Student: Which surface does this nanobody cover on its target, the eukaryotic large ribosomal subunit protein uL29c?

The target is: MALPDIKEVRNLSLAEIQNEIVLIKRQLFDLQFKKATKQNVKTHLFKHTRHRLAQLKFVQHEYQINKLN

The starting nanobody is: QVQLQESGGGLVQAGGSLRLSCAASGSISSIDATGWYRQAPGKQRELVAAIFRLGETEYANSVKGRFTISRDNAANTVYLQMNSLKPEDTAVYYCNVGIIRPDLDIDFYWGQGTQVTVSS

Predicted complex (target, then binder):
Amino acid sequence: MALPDIKEVRNLSLAEIQNEIVLIKRQLFDLQFKKATKQNVKTHLFKHTRHRLAQLKFVQHEYQINKLN
Amino acid sequence: QVQLQESGGGLVQAGGSLRLSCAASGSISSIDATGWYRQAPGKQRELVAAIFRLGETEYANSVKGRFTISRDNAANTVYLQMNSLKPEDTAVYYCNVGIIRPDLDIDFYWGQGTQVTVSS
Repeated sequence: MALPDIKEVRNLSLAEIQNEIVLIKRQLFDLQFKKATKQNVKTHLFKHTRHRLAQLKFVQHEYQINKLN
Repeated sequence: QVQLQESGGGLVQAGGSLRLSCAASGSISSIDATGWYRQAPGKQRELVAAIFRLGETEYANSVKGRFTISRDNAANTVYLQMNSLKPEDTAVYYCNVGIIRPDLDIDFYWGQGTQVTVSS
């Protein structure tokens, strides 16, 4: 089981990154709700999905940094 | 609230080494992403190295093989080991830390910067 690769995110356009963030946030919200109501949630799925969100937001943040230049 | 303390910068001769530290303090649940950026006068900020929550690292091509990012999770500290320094590495180096909030947005925090000057 391979960790998500940041290079995959860097191949995405800003629009694609924004769309992926929406999808990942929905997945994380659902996982957080299941965890809070003690439903069956696999711990590594939560960690991997959160890792992907961090990757997406990090690259999105770089677009914002470069835009201000 | 999160505060970052950068240290380890200074003046060094070409070929030398420096180790930058970025210590995070405050209300920290976990660090999801850390980046070291640098900015030389008159140039755009550029990413030098990043490390993510699960251990993935990334480096700019200009520093691969010379710089190493690492972390000490117990100390909430990220390091940048810089070897074989060149005059073109001269810049202010900034630590950038990303933390995902419960509402699933991310907060990015910046250090004040530390000057690295490499003389020929």

Tutor: A mostly helical face, where hydrophobic patches lie among lysines, arginines and histidines. The structures and binding effects we discuss, however believable, are computed rather than measured. Numbering runs sequentially along each chain, not by an antibody scheme. Substituted residues are always the binder's, and their contact partners the target's.

Student: What comes of Glu58 to Trp in CDR2? The glutamate touches Ile6 and forms a salt bridge with Arg10.

Tutor: Computed binding goes up, making this the running best. Trp58 lies against both residues, and its broad ring probably buries enough surface to repay the lost bridge.

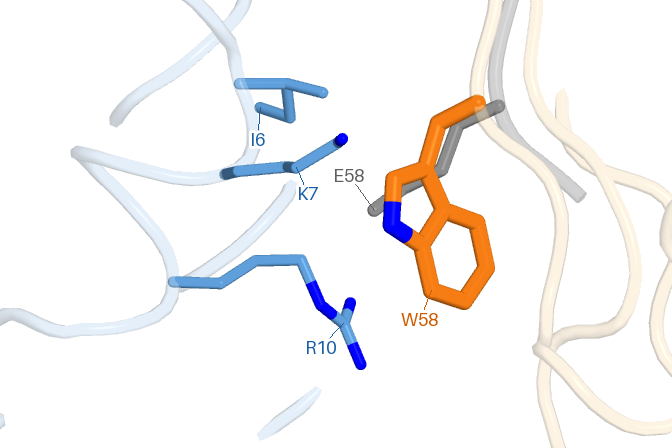
Glu58 to Trp near Ile6, Lys7 and Arg10, with the old side chain gray, the new orange and target residues blue. These views use one predicted model apiece and draw its polar contacts as dashes; a bond that most other predictions lack is treated as absent in the text.

Student: And adding Leu54 to Ser with Leu104 to Trp? Leu54 in CDR2 touches Leu3, Lys47 and His51; Leu104 in CDR3 touches Lys25, Leu28 and Phe29.

Tutor: The pair is predicted to boost binding and carries forward. Ser54 hydrogen-bonds to His51. Trp104 keeps leucine's partners, adds Phe46 and Leu53, and hydrogen-bonds to Gln32. Filling that patch may explain the gain, though neither substitution is tested alone.

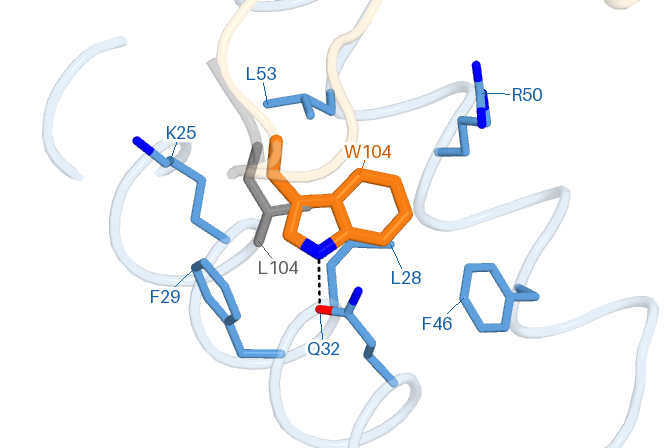
Leu104 to Trp among target Lys25, Leu28, Phe29, Gln32, Phe46 and Leu53.

Student: What about Thr34 to Ser with Phe108 to Arg? Thr34 in CDR1 grazes Phe58, while Phe108 in CDR3 rests on Lys57, Phe58 and His61.

Tutor: This design is far inferior by the score. It has no reliable placement, so new contacts are unknown, but arginine plausibly suits a partly aromatic patch beside a lysine poorly.

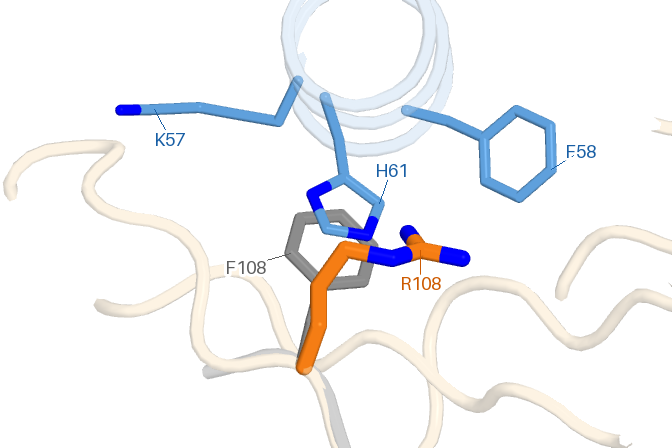
Phe108 to Arg, overlaid on the earlier pose, with target Lys57, Phe58 and His61.

Student: Suppose we take Ala33 to Val in CDR1 and Ser54 back to Leu? Ala33 touches Phe58, and Ser54 hydrogen-bonds to His51.

Tutor: That is superior by the score and becomes the running best. Val33 still meets Phe58, while Leu54 gives up the hydrogen bond and rests against Lys47 and His51. Extra nonpolar surface at either position could be responsible.

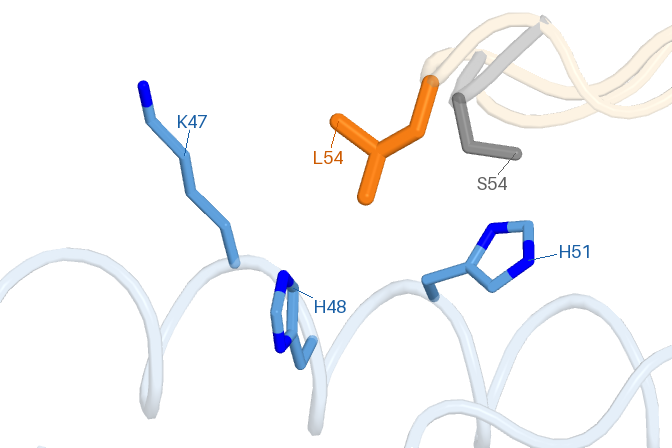
Ser54 to Leu beside target Lys47, His48 and His51.

Student: How about Phe52 to Glu with Glu56 to Ser, in CDR2? Phe52 contacts Ile6, His51, Ala54, Gln55 and Phe58. Glu56, beside Asp5, hydrogen-bonds to His51, Gln55 and the Ile6 backbone.

Tutor: Computed binding goes down sharply. Glu52 reaches only His51, with a hydrogen bond, and Ser56 only Asp5. Losing both aromatic packing and a polar network is the likely cost.

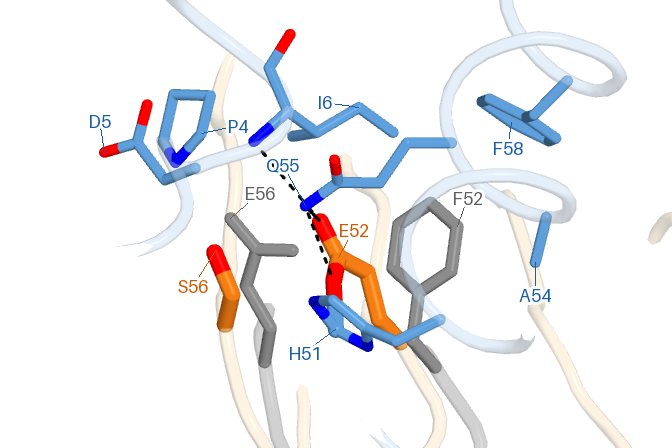
Phe52 to Glu and Glu56 to Ser near target Asp5, Ile6, His51, Gln55 and Phe58.

Student: And Arg53 to Thr with Asp105 to Thr? Arg53 in CDR2 sits near the similarly charged Arg50; Asp105 in CDR3 forms salt bridges with Lys25 and Lys57.

Tutor: They are predicted to diminish binding greatly. Thr53 touches His51, but Thr105 has no lasting partner. The lost bridges probably outweigh any relief from repulsion.

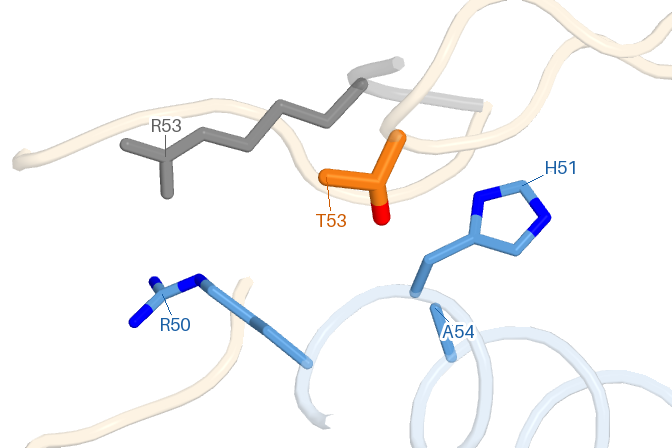
Arg53 to Thr beside target Arg50, His51 and Ala54.

Student: What of Arg53 to Gln, again near Arg50, with Leu54 to Ile, where leucine touches Lys47 and His51?

Tutor: Computed binding is about level, so the running best stands. Gln53 makes no stable contact, and Ile54 touches Leu3 and His51. This suggests that the repulsion costs little, unless the two effects cancel.

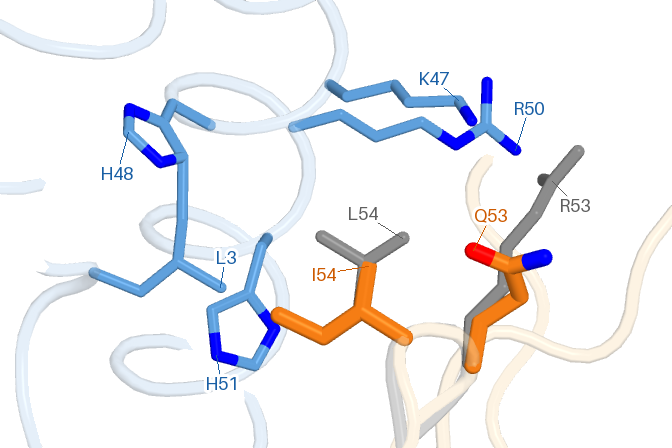
Arg53 to Gln and Leu54 to Ile near target Leu3, Lys47, Arg50 and His51.

Student: How do Asp103 to Tyr and Phe108 to Ser fare? Asp103 in CDR3 only brushes Lys25 and Phe29; Phe108 covers Lys57, Phe58 and His61.

Tutor: By the score they are far inferior, with no dependable bound arrangement. Removing the Phe108 ring is again a suspect, although the tyrosine may contribute.

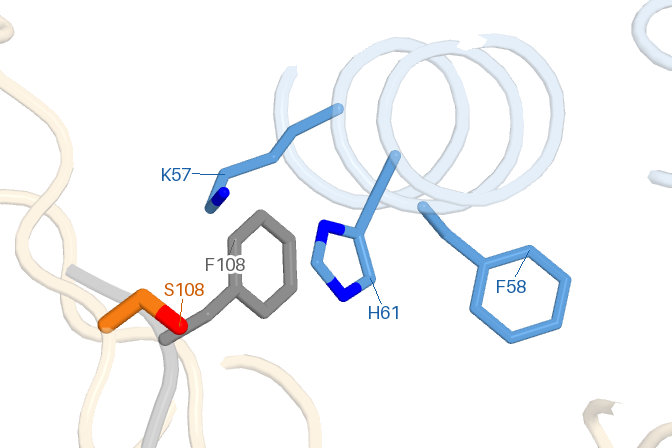
Phe108 to Ser, overlaid on the earlier pose, with target Lys57, Phe58 and His61.

Student: Consider Phe52 to Leu with Arg53 to Pro. The ring spans the patch from Ile6 to Phe58, and the arginine neighbours Arg50.

Tutor: Computed binding goes down. Leu52 loses Phe58 but keeps the other partners, and Pro53 meets His51 and Ala54. Leucine seems an incomplete replacement for the ring, though proline may also alter the loop.

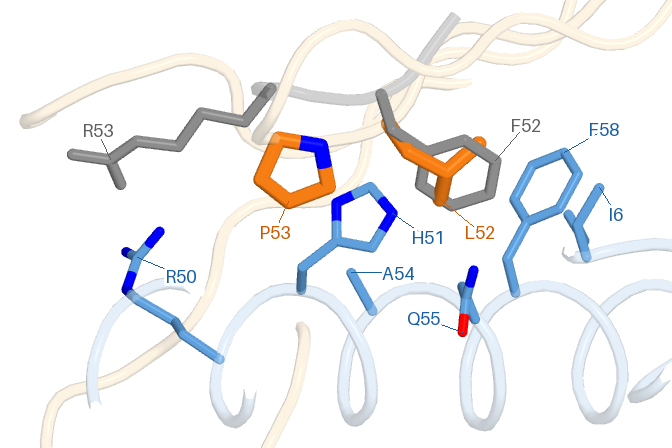
Phe52 to Leu and Arg53 to Pro near target Ile6, Arg50, His51, Ala54 and Phe58.

Student: What if Phe52 to Leu, on that same patch, accompanies Asp32 to Ser? Asp32 in CDR1 forms a salt bridge with Arg50.

Tutor: This is predicted to diminish binding severely. Ser32 merely grazes Ala54, and Leu52 misses both Ile6 and Phe58. Losing the bridge probably compounds the thinner packing.

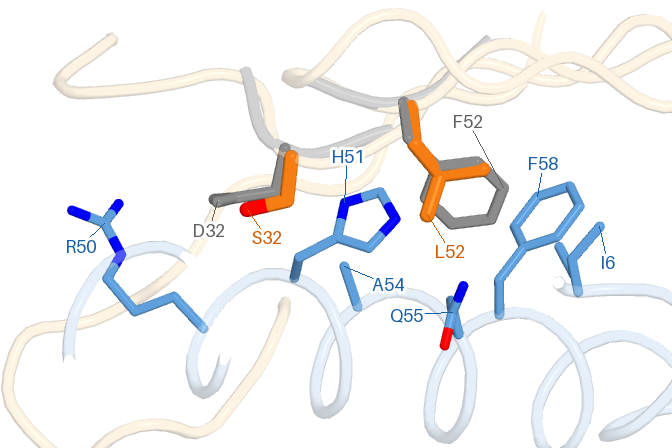
Phe52 to Leu and Asp32 to Ser near target Ile6, Arg50, Ala54 and Phe58.

Student: And Ala50 to Val with Asp105 to Val? Ala50 in CDR2 touches Phe58; Asp105 pairs with Lys25 and Lys57.

Tutor: The design is inferior by the score. Val50 still touches Phe58, now joined by binder Tyr37, while Val105 holds nothing steadily. Added packing may partly offset the missing bridges.

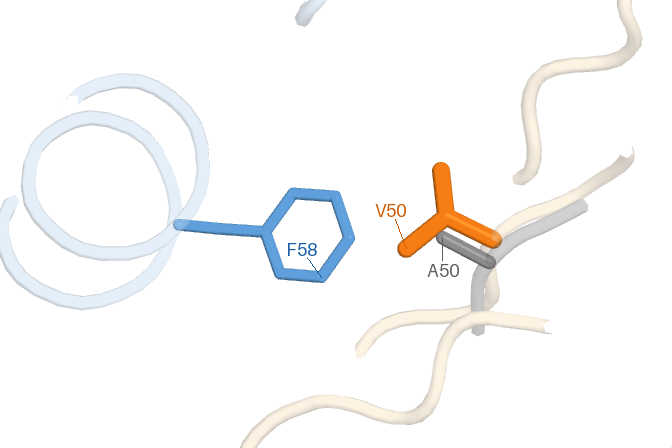
Ala50 to Val beside target Phe58.

Student: What does Phe52 to Val do alone, given the ring's contacts with Ile6, His51, Ala54, Gln55 and Phe58?

Tutor: Computed binding goes down steeply. Val52 retains only His51 and Gln55. Here the loss belongs to one substitution, and valine is apparently too short to span the patch.

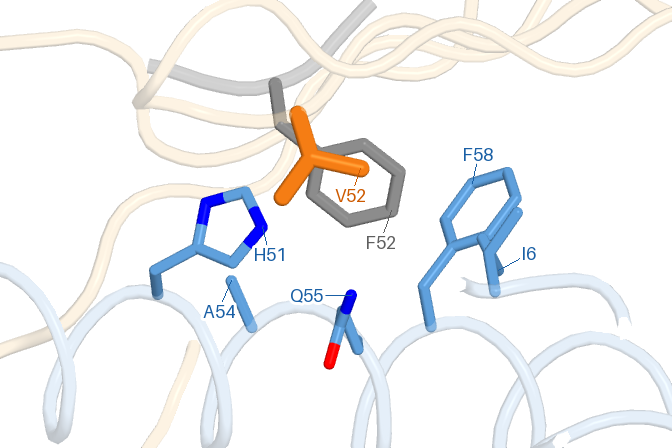
Phe52 to Val among target Ile6, His51, Ala54, Gln55 and Phe58.

Student: Suppose Arg53 to Thr, beside Arg50, comes with Asp105 to Asn, between Lys25 and Lys57?

Tutor: That is greatly inferior by the score. Thr53 skims His51 and Ala54, and Asn105 only hydrogen-bonds to Lys25. Asparagine is close to aspartate in shape, so the negative charge likely matters.

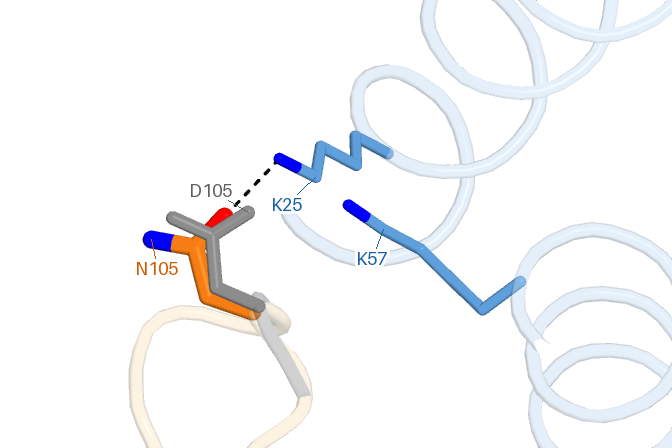
Asp105 to Asn with target Lys25 and Lys57.

Student: How about Ile100 to Leu with Phe108 to Gln, in CDR3? Ile100 contacts Arg50, Leu53 and Ala54; Phe108 contacts Lys57, Phe58 and His61.

Tutor: Together they are predicted to diminish binding strongly. Leu100 loses Arg50, and Gln108 keeps only His51, with a hydrogen bond. That bond seems poor compensation for the lost packing.

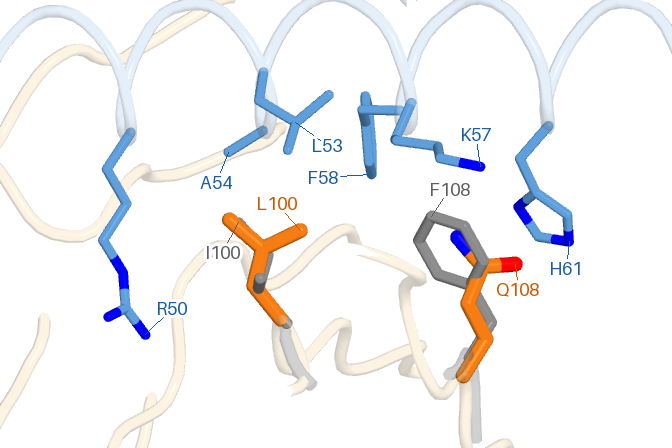
Ile100 to Leu and Phe108 to Gln near target Arg50, Leu53, Ala54, Lys57, Phe58 and His61.

Student: And Val33 to Trp with Leu54 to Arg? Val33 touches Phe58, and Leu54 touches Lys47 and His51.

Tutor: Computed binding goes far down. Trp33 adds Ala54 and Lys57, and Arg54 hydrogen-bonds to His48. However, binder Phe108 loses Lys57 and Phe58, and binder Asp105 its bridge to Lys57. Tryptophan may crowd them out, while arginine brings positive charge to an already basic surface.

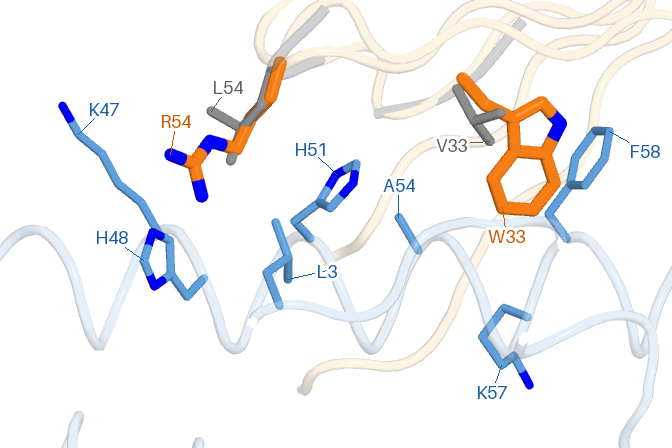
Val33 to Trp and Leu54 to Arg near target His48, His51, Ala54, Lys57 and Phe58.

Student: What about Phe52 to Ser with Glu56 to Ile? Both original residues contact Ile6, His51 and Gln55, the glutamate through hydrogen bonds.

Tutor: The result is far inferior by the score, and its position on the target is too uncertain to assign contacts. Presumably serine is too small, and isoleucine's side chain cannot supply those bonds.

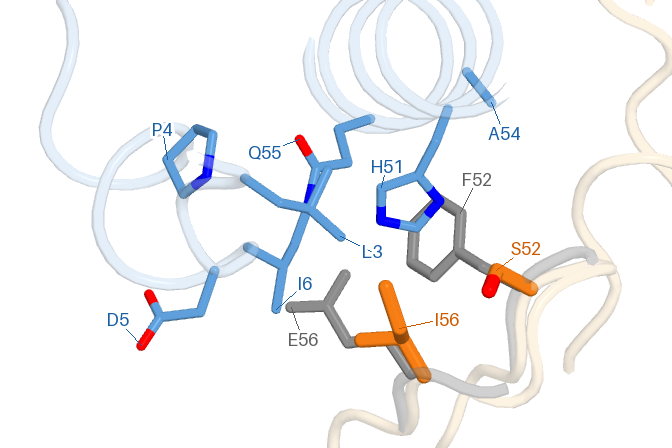
Phe52 to Ser and Glu56 to Ile, overlaid on the earlier pose, near target Asp5, Ile6, His51 and Gln55.

Student: Which design is best overall?

Tutor: The one carrying Ala33 to Val, Glu58 to Trp and Leu104 to Trp, with Leu54 restored. It is far superior to the start by the score, and its interface is confidently predicted.

Its sequence is: QVQLQESGGGLVQAGGSLRLSCAASGSISSIDVTGWYRQAPGKQRELVAAIFRLGETWYANSVKGRFTISRDNAANTVYLQMNSLKPEDTAVYYCNVGIIRPDWDIDFYWGQGTQVTVSS

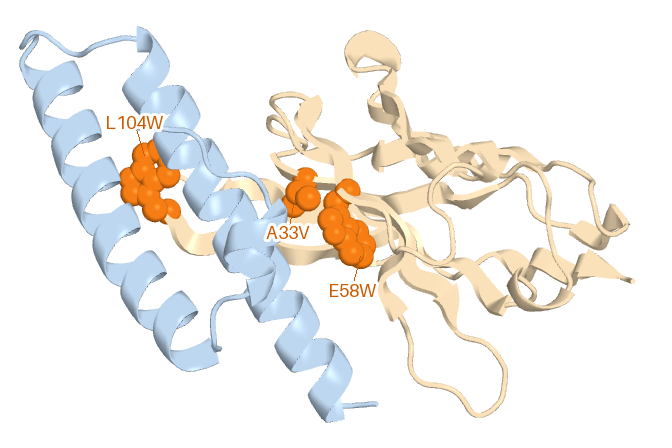
The whole final complex, target pale blue and binder pale orange, with side chains that differ from the start as orange spheres.

Student: So what does this target want from a binder?

Tutor: The predictions favor aromatic binder residues: Phe52 and Phe108 around target Phe58, Trp58 against Ile6 and Arg10, and Trp104 in the patch around Leu28 and Phe29. Only positions 52 and 58 are tested singly, so the rest is inferred from pairs.

They also favor acidic binder side chains, with Asp32 facing Arg50, Asp105 between Lys25 and Lys57, and Glu56 hydrogen-bonding to His51, Gln55 and the Ile6 backbone. Modest hydrophobic residues suit binder positions 33 and 54, and position 53 appears to tolerate glutamine. They disfavor shrinking either phenylalanine or making it polar, neutralizing those acids, and combining bulk at 33 with positive charge at 54.